Researcher: Here are the two sequences I'm working from.
Target, a putative adenylate cyclase from Selenomonas: MEIERQFLVEKLPVLPDAYEELQQGYVSLEPEIRIRGIGGSQFVLTVKRGAGLVREEWETNISMQEYENLAARLYPGTKMIEKRRYHIELKDGYTAEMHVHGGHLAGFNYVEVEFPTVEEAEAFVPPDWFGREVTEDARFSYGILAHEDGMETVCRLMSN
Starting design, a minibinder of 64 residues: DEDEDEELIAFIKQLLQYFAQLPENDEEGRKRVGEFAEELLEAAEEGDFSEEKFEEIMERLKER

Folding the sequences together gives this model.
């Protein structure tokens, strides 16, 4: 189980120097089957089921060869996503994960916070630099945005 | 137990290894991987998950 709130970020905060370089692709959109390369040396397979605040999640390490084989066979019409992930400590003690995209999603940025309970998630008050909450908005999921025209979709949704 | 989640993900990895051997231009095959993964997830949720169930799923997949 994963309990997580997600927000758009239009104006970047001051970012820490440290970050993780991430590449991720989708083998399946529903259920979500994601591969992720972290720093070019760790490779992870994640399966997620459900949408919104609470999702079922299974995760395991995979070899570089397993990663490369699946990366050649992403869900049709989708591309690898490139981003940097920053960890930002919030004043209330939570850690925000800030995602800054490159590649075909360059210009799309969002932040997420994970919670141990639904009660803590619901009580969380986002800081002022968090933008529009998209936790329950499936249109901002990577199952939509991983497609080749994902940035066009982002631009359309953000004009609202 | 913790081993149920490990077993499920191991079977999903085996399913994905089979799909990784399909031709890269086999778009229909790539779209179907989610269907078979969902069958495994549903079997686990219903308490019907077993090696026999996985083998049945894999046999259906290979008969294409």
Where on the target does the binder sit, and how far can I trust what you tell me about it?

Modeller: On trust first: everything here, structures and outcomes alike, is computed, and no binding has been measured. In the predicted complex, two binder helices cover a mixed surface. On the target, L45, V47, W58 and L70 offer greasy and aromatic area, R49 and E66 bring opposite charges, and a loop runs through R73, L74, Y75 and P76.

The binder's helix 1 lays L8, I9, I12 and L16 over the greasy part, while its K13 forms a salt bridge with the target's E66. Helix 2 places L41 against the target's P31, R49 and W58, and both E38 and E45 pair with R49. Nearer the start of helix 2, R30 and K31 meet the 73–76 loop.

Researcher: Start with N25D, in the binder's loop between the helices. Does the variant retain, exceed or fall short of the starting design's predicted binding?

Modeller: It retains it, as far as the prediction can tell, so the starting design remains the current lead. N25 has no lasting contact with the target, and neither does D25. The mutation adds a negative charge, but with nothing close by to feel it, little change is plausible.

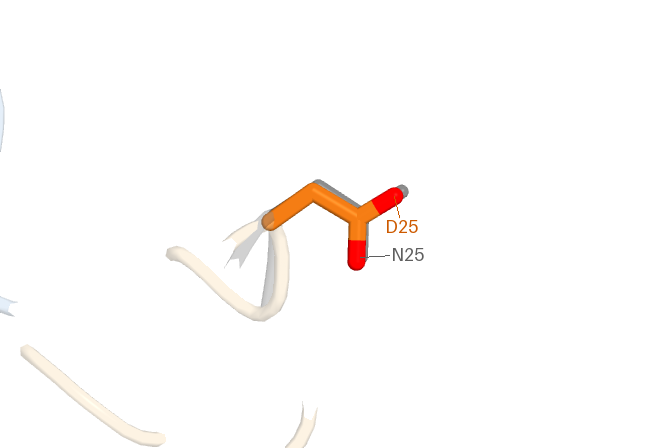
Close-up of N25D, with the old side chain in gray and the new one in orange; no target residue, which would be blue, is close enough to be drawn. Here and below, any dashes link polar atoms that lie close in one sampled model; only those that persist from model to model count as bonds in the text.

Researcher: Next is R30H, on helix 2 by the target's 73–76 loop. Would you keep it or drop it?

Modeller: Keep it; predicted binding improves, and H30 is carried forward in the current lead. R30 lies against the target's R73 and P76 and hydrogen-bonds to the backbone of L74. H30 instead hydrogen-bonds to the backbones of V27 and R73 and rests on L74, Y75 and P76. One likely reason is that swapping a positive chain for a flatter aromatic ring suits a site that holds the target's own positive R73. Neighbouring contacts shift too: the binder's N25 now touches R73, while E27 leaves P76.

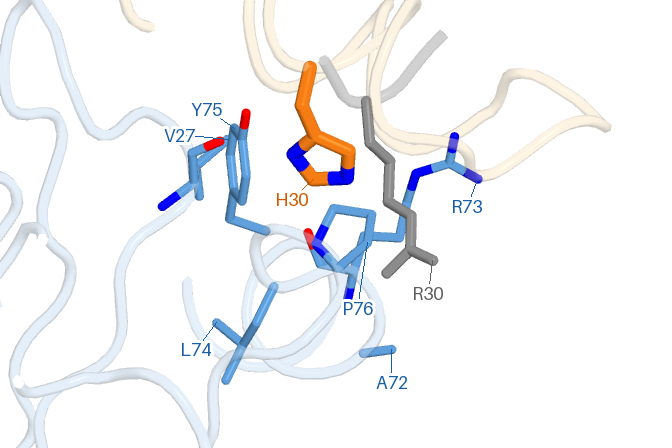
Close-up of R30H beside the target's V27, A72, R73, L74, Y75 and P76.

Researcher: Back on helix 1, what about Q17Y? Does it push the predicted affinity up or down?

Modeller: Neither direction, it seems, so Q17 stays. In the current lead, Q17 touches the target's E66 and hydrogen-bonds to N69. Y17 holds no lasting contact with the target, and the binder's A20 also loses its touch on N69. Meanwhile, the binder's K13 gains a salt bridge with E66, which may offset what is lost.

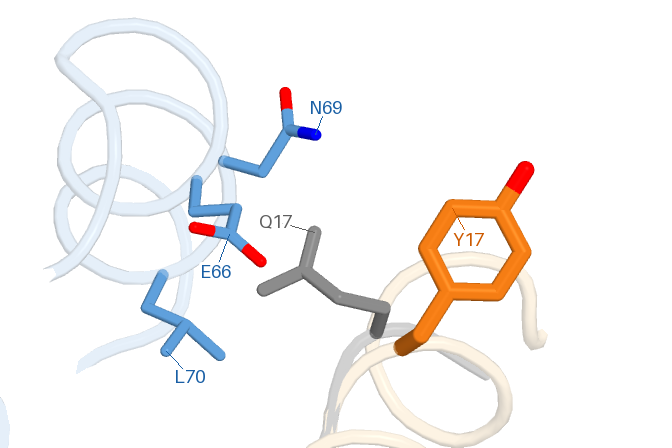
Close-up of Q17Y near the target's E66, N69 and L70.

Researcher: Position 30 again, now H30F. Is that bad news for binding?

Modeller: No, neither good nor bad in the prediction; the lead keeps H30. F30 gives up the side-chain hydrogen bonds to the backbones of the target's V27 and R73, yet it still covers R73, L74, Y75 and P76. Its aromatic surface probably makes up for the missing polar contacts.

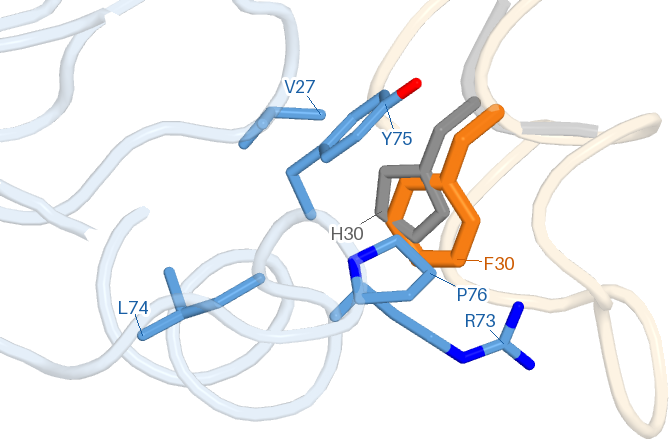
Close-up of H30F against the target's V27, R73, L74, Y75 and P76.

Researcher: Further along helix 2, does L41H hurt binding?

Modeller: Yes, it is predicted to hurt binding, and L41 stays. L41 sits against the target's R49 and W58. H41 touches both and reaches V47 as well, so the contacts alone don't account for the drop. A plausible reason is polarity: histidine is a poorer match than leucine for greasy neighbours such as V47 and W58.

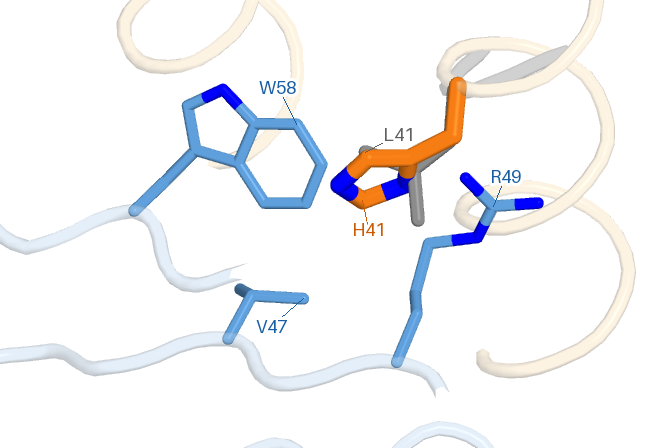
Close-up of L41H beside the target's V47, R49 and W58.

Researcher: And H30V? Does it retain, exceed or fall short of the current lead?

Modeller: It falls short in the prediction, so H30 remains. V30 keeps only Y75 and P76 on the target, losing both the contact with L74 and the hydrogen bonds to the backbones of V27 and R73. Valine is small and has no ring, so it probably leaves part of the loop uncovered. F30 also lacks those hydrogen bonds without a predicted loss, which suggests that the breadth of an aromatic side chain matters here.

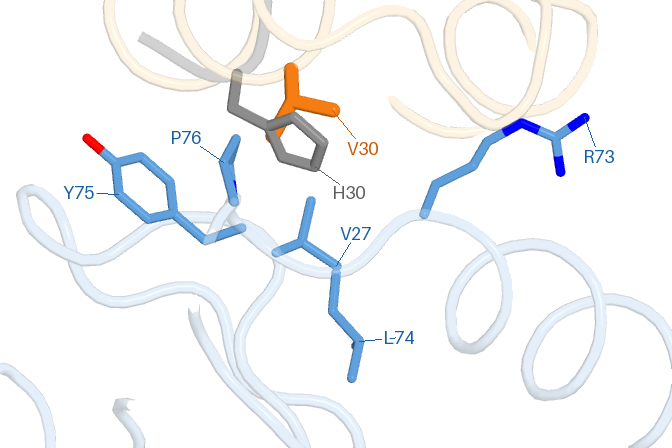
Close-up of H30V near the target's V27, R73, L74, Y75 and P76.

Researcher: Returning to helix 1, Q17H. Keep or drop?

Modeller: Either way; predicted binding doesn't shift, and the lead is unchanged with Q17. H17, like Y17, has no lasting contact with the target, so the touch on E66 and the hydrogen bond to N69 both go. Again the binder's K13 picks up a salt bridge with E66, a possible compensation.

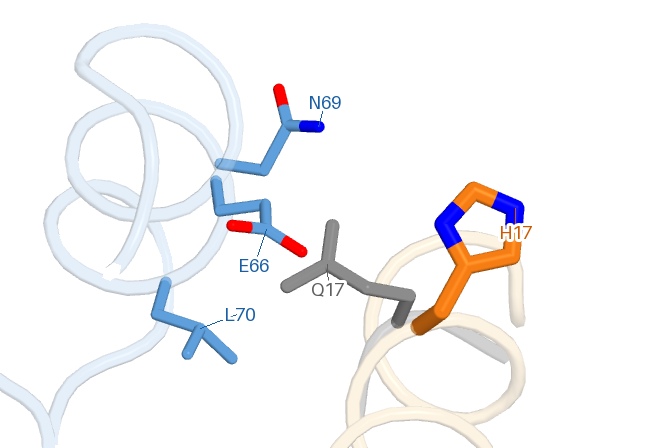
Close-up of Q17H near the target's E66, N69 and L70.

Researcher: G34 is a glycine in the middle of helix 2. Does G34I push affinity up or down?

Modeller: Neither direction, according to the prediction, so G34 stays. Glycine has no side chain to offer and only grazes the target's S28 and P31. I34 settles on S28, but the binder's L16 loses its contacts with the target's I33 and L70. The new greasy contact may simply be paid for by those losses.

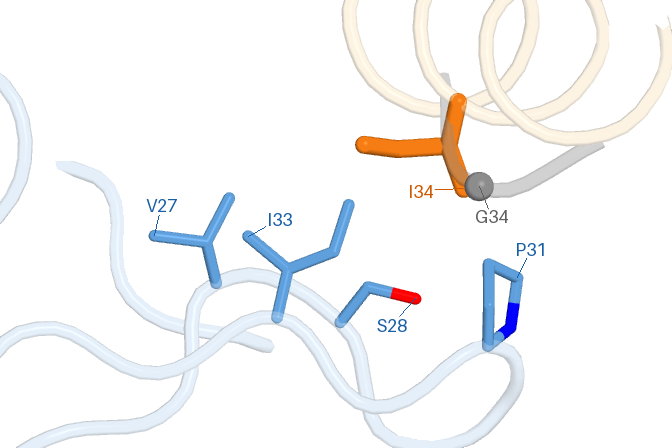
Close-up of G34I beside the target's V27, S28, P31 and I33.

Researcher: A20S is a small change near the end of helix 1. Is it bad news?

Modeller: No, neither good nor bad by this prediction, and the lead keeps A20. Both A20 and S20 touch the target's N69. Serine is about as small as alanine, so the fit probably changes little, and its added hydroxyl makes no hydrogen bond to the target in the model.

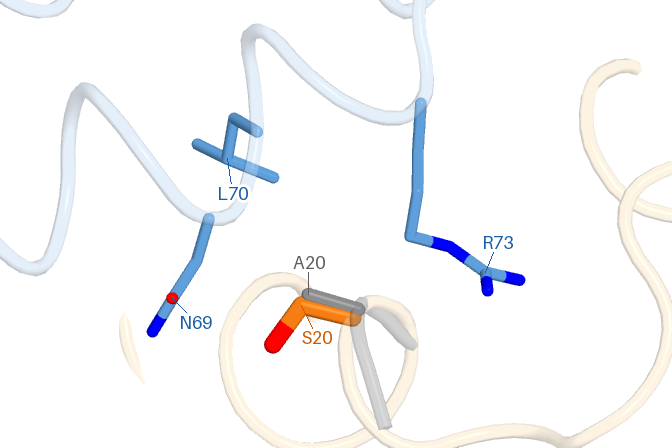
Close-up of A20S with the target's N69, L70 and R73.

Researcher: K13 keeps coming up. Does K13H hurt binding?

Modeller: No, predicted binding is essentially unchanged, and K13 stays in the lead. There, K13 touches the target's T60 and I62. H13 leaves T60, keeps I62, and adds L45 and E66, with a hydrogen bond to E66. Both side chains can engage that acidic residue, which may be why the swap is tolerated.

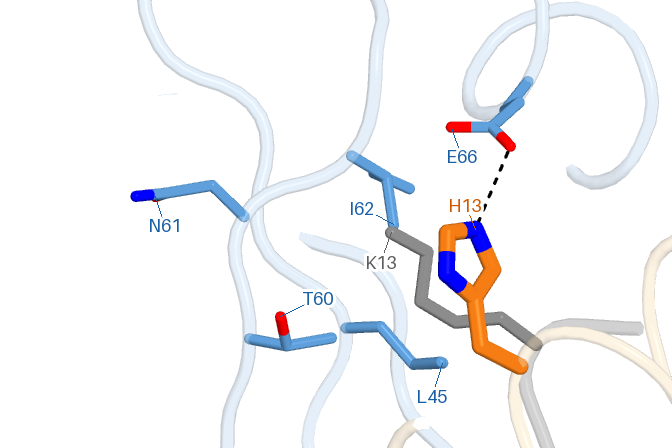
Close-up of K13H among the target's L45, T60, N61, I62 and E66.

Researcher: E38K reverses a charge on helix 2. Does the variant retain, exceed or fall short of the current lead?

Modeller: It retains the predicted binding, and the lead still carries E38. E38 forms a salt bridge with the target's R49 and touches P31. K38 keeps P31 but loses the salt bridge, since two positive charges don't attract. That would normally suggest a penalty, and the contacts don't clearly explain why none appears.

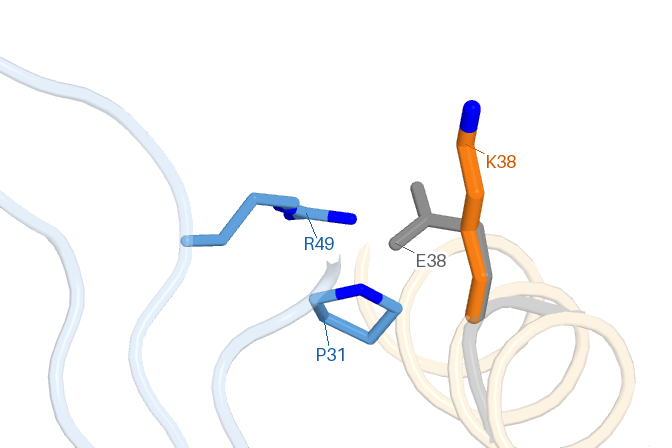
Close-up of E38K beside the target's P31 and R49.

Researcher: Position 41 once more, this time L41F. Keep or drop?

Modeller: Either way; binding isn't predicted to shift, so L41 stays. F41 holds on to the target's R49 and W58 and adds V47. However, the binder's L8 loses W58 and its I12 loses V47, so the larger ring may be replacing contacts more than adding them. Unlike H41, F41 is fully hydrophobic, which fits its milder predicted outcome.

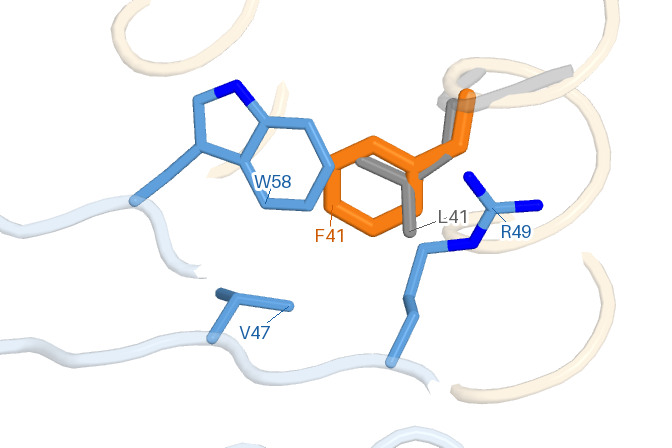
Close-up of L41F against the target's V47, R49 and W58.

Researcher: K31V takes a charge off helix 2. Up or down?

Modeller: Neither direction, it seems from the prediction; K31 remains. Both K31 and V31 rest on the target's Y75. The lysine's charge has no partner on the target here, so losing it probably costs little.

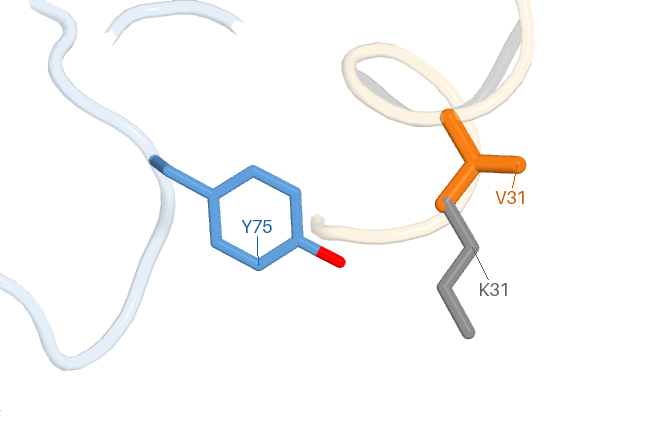
Close-up of K31V beside the target's Y75.

Researcher: In the loop again, is N25S bad news?

Modeller: No, neither good nor bad in the prediction, and N25 stays. In the current lead N25 touches the target's R73, whereas the shorter S25 only just reaches it. The backbone hydrogen bond from the binder's E24 to R73 is lost as well. With no predicted penalty, neither contact looks critical.

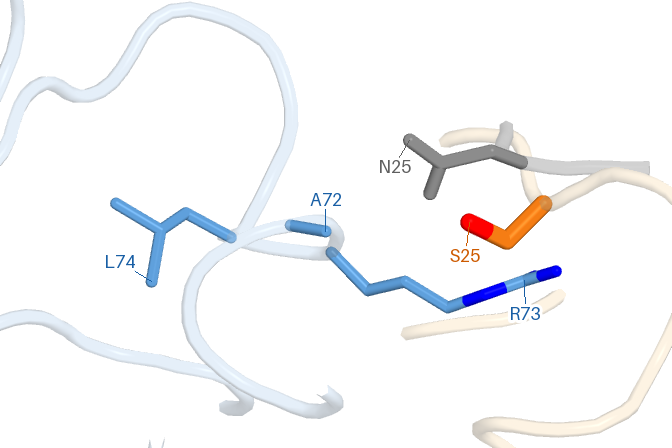
Close-up of N25S near the target's A72, R73 and L74.

Researcher: F19W swaps one aromatic for another at the end of helix 1. Does it hurt binding?

Modeller: No, it is predicted to help, and W19 joins H30 in the current lead. F19 sits on the target's V27 and R73, and its backbone hydrogen-bonds to R73. W19 loses that hydrogen bond but keeps both packing contacts and adds L70. Tryptophan's larger aromatic surface is a likely reason. The binder's I9 also gains L45, V47 and W58, so the benefit may not come from position 19 alone.

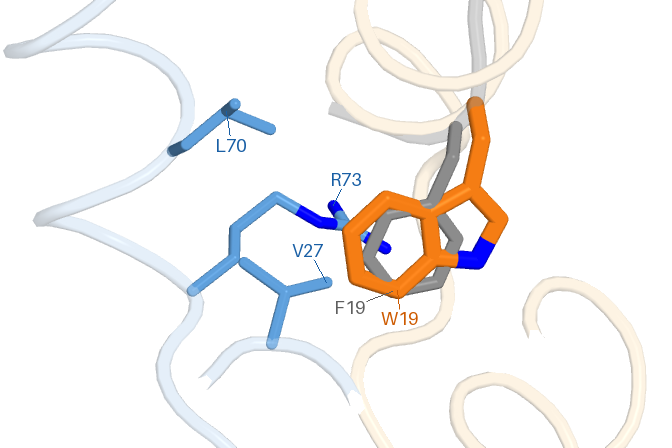
Close-up of F19W beside the target's V27, L70 and R73.

Researcher: With W19 in place, try G34V. Does it retain, exceed or fall short of the current lead?

Modeller: It retains the predicted binding, so G34 stays. V34 packs on the target's S28 and P31, which glycine only grazes. In exchange, the binder's L16 loses I33 and its E27 loses both its hydrogen bond and its packing on Y75. As with I34, gains at this position may be cancelled by losses nearby.

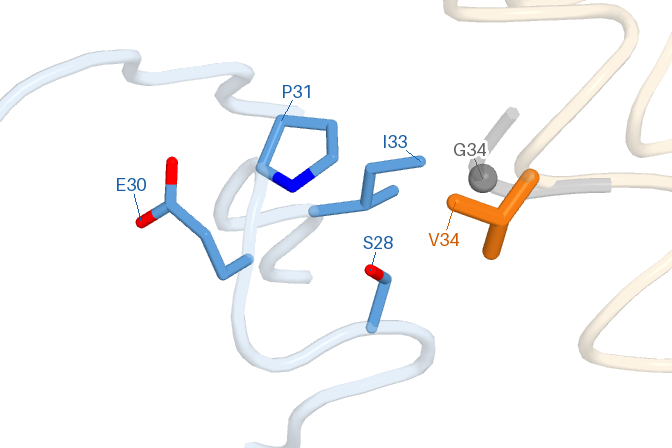
Close-up of G34V with the target's S28, E30, P31 and I33.

Researcher: So which design comes out best overall?

Modeller: The one carrying R30H and F19W, with everything else as in the starting design. It is predicted to be far better than the start, and its modelled interface is a confident one.
Best design: DEDEDEELIAFIKQLLQYWAQLPENDEEGHKRVGEFAEELLEAAEEGDFSEEKFEEIMERLKER

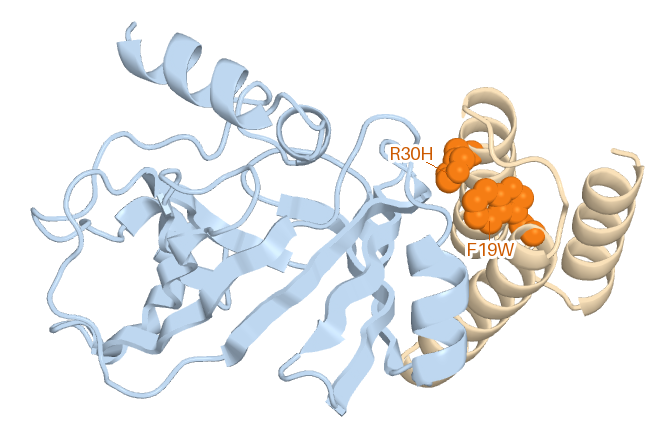
The whole final complex, with the target in pale blue, the binder in pale orange, and the side chains that differ from the start as orange spheres.

Researcher: What does this target want from a binder, then?

Modeller: The predictions favor broad aromatic side chains around the target's R73. At position 19, tryptophan is preferred to phenylalanine, reaching V27, L70 and R73. At position 30, histidine and phenylalanine look equivalent, while arginine and valine both rank below histidine. Avoid a small aliphatic there.

Position 41, facing the target's R49 and W58, calls for a hydrophobic side chain: leucine and phenylalanine are predicted to do equally well, and histidine worse. L8, I9, I12 and L16 cover the target's greasy patch in the model, so keeping them hydrophobic is sensible, though no variant tests them directly.

Charge matters less clearly. K13 and E45 face target residues of opposite charge, E66 and R49, but histidine is tolerated at 13, and even a reversed charge is tolerated at 38. E45 itself is untested.

Positions 17, 20, 25, 31 and 34 accept the changes tried without a predicted gain or loss. Filling in G34 adds contacts, but they come with losses elsewhere, so a new contact is not in itself a sign of better predicted binding.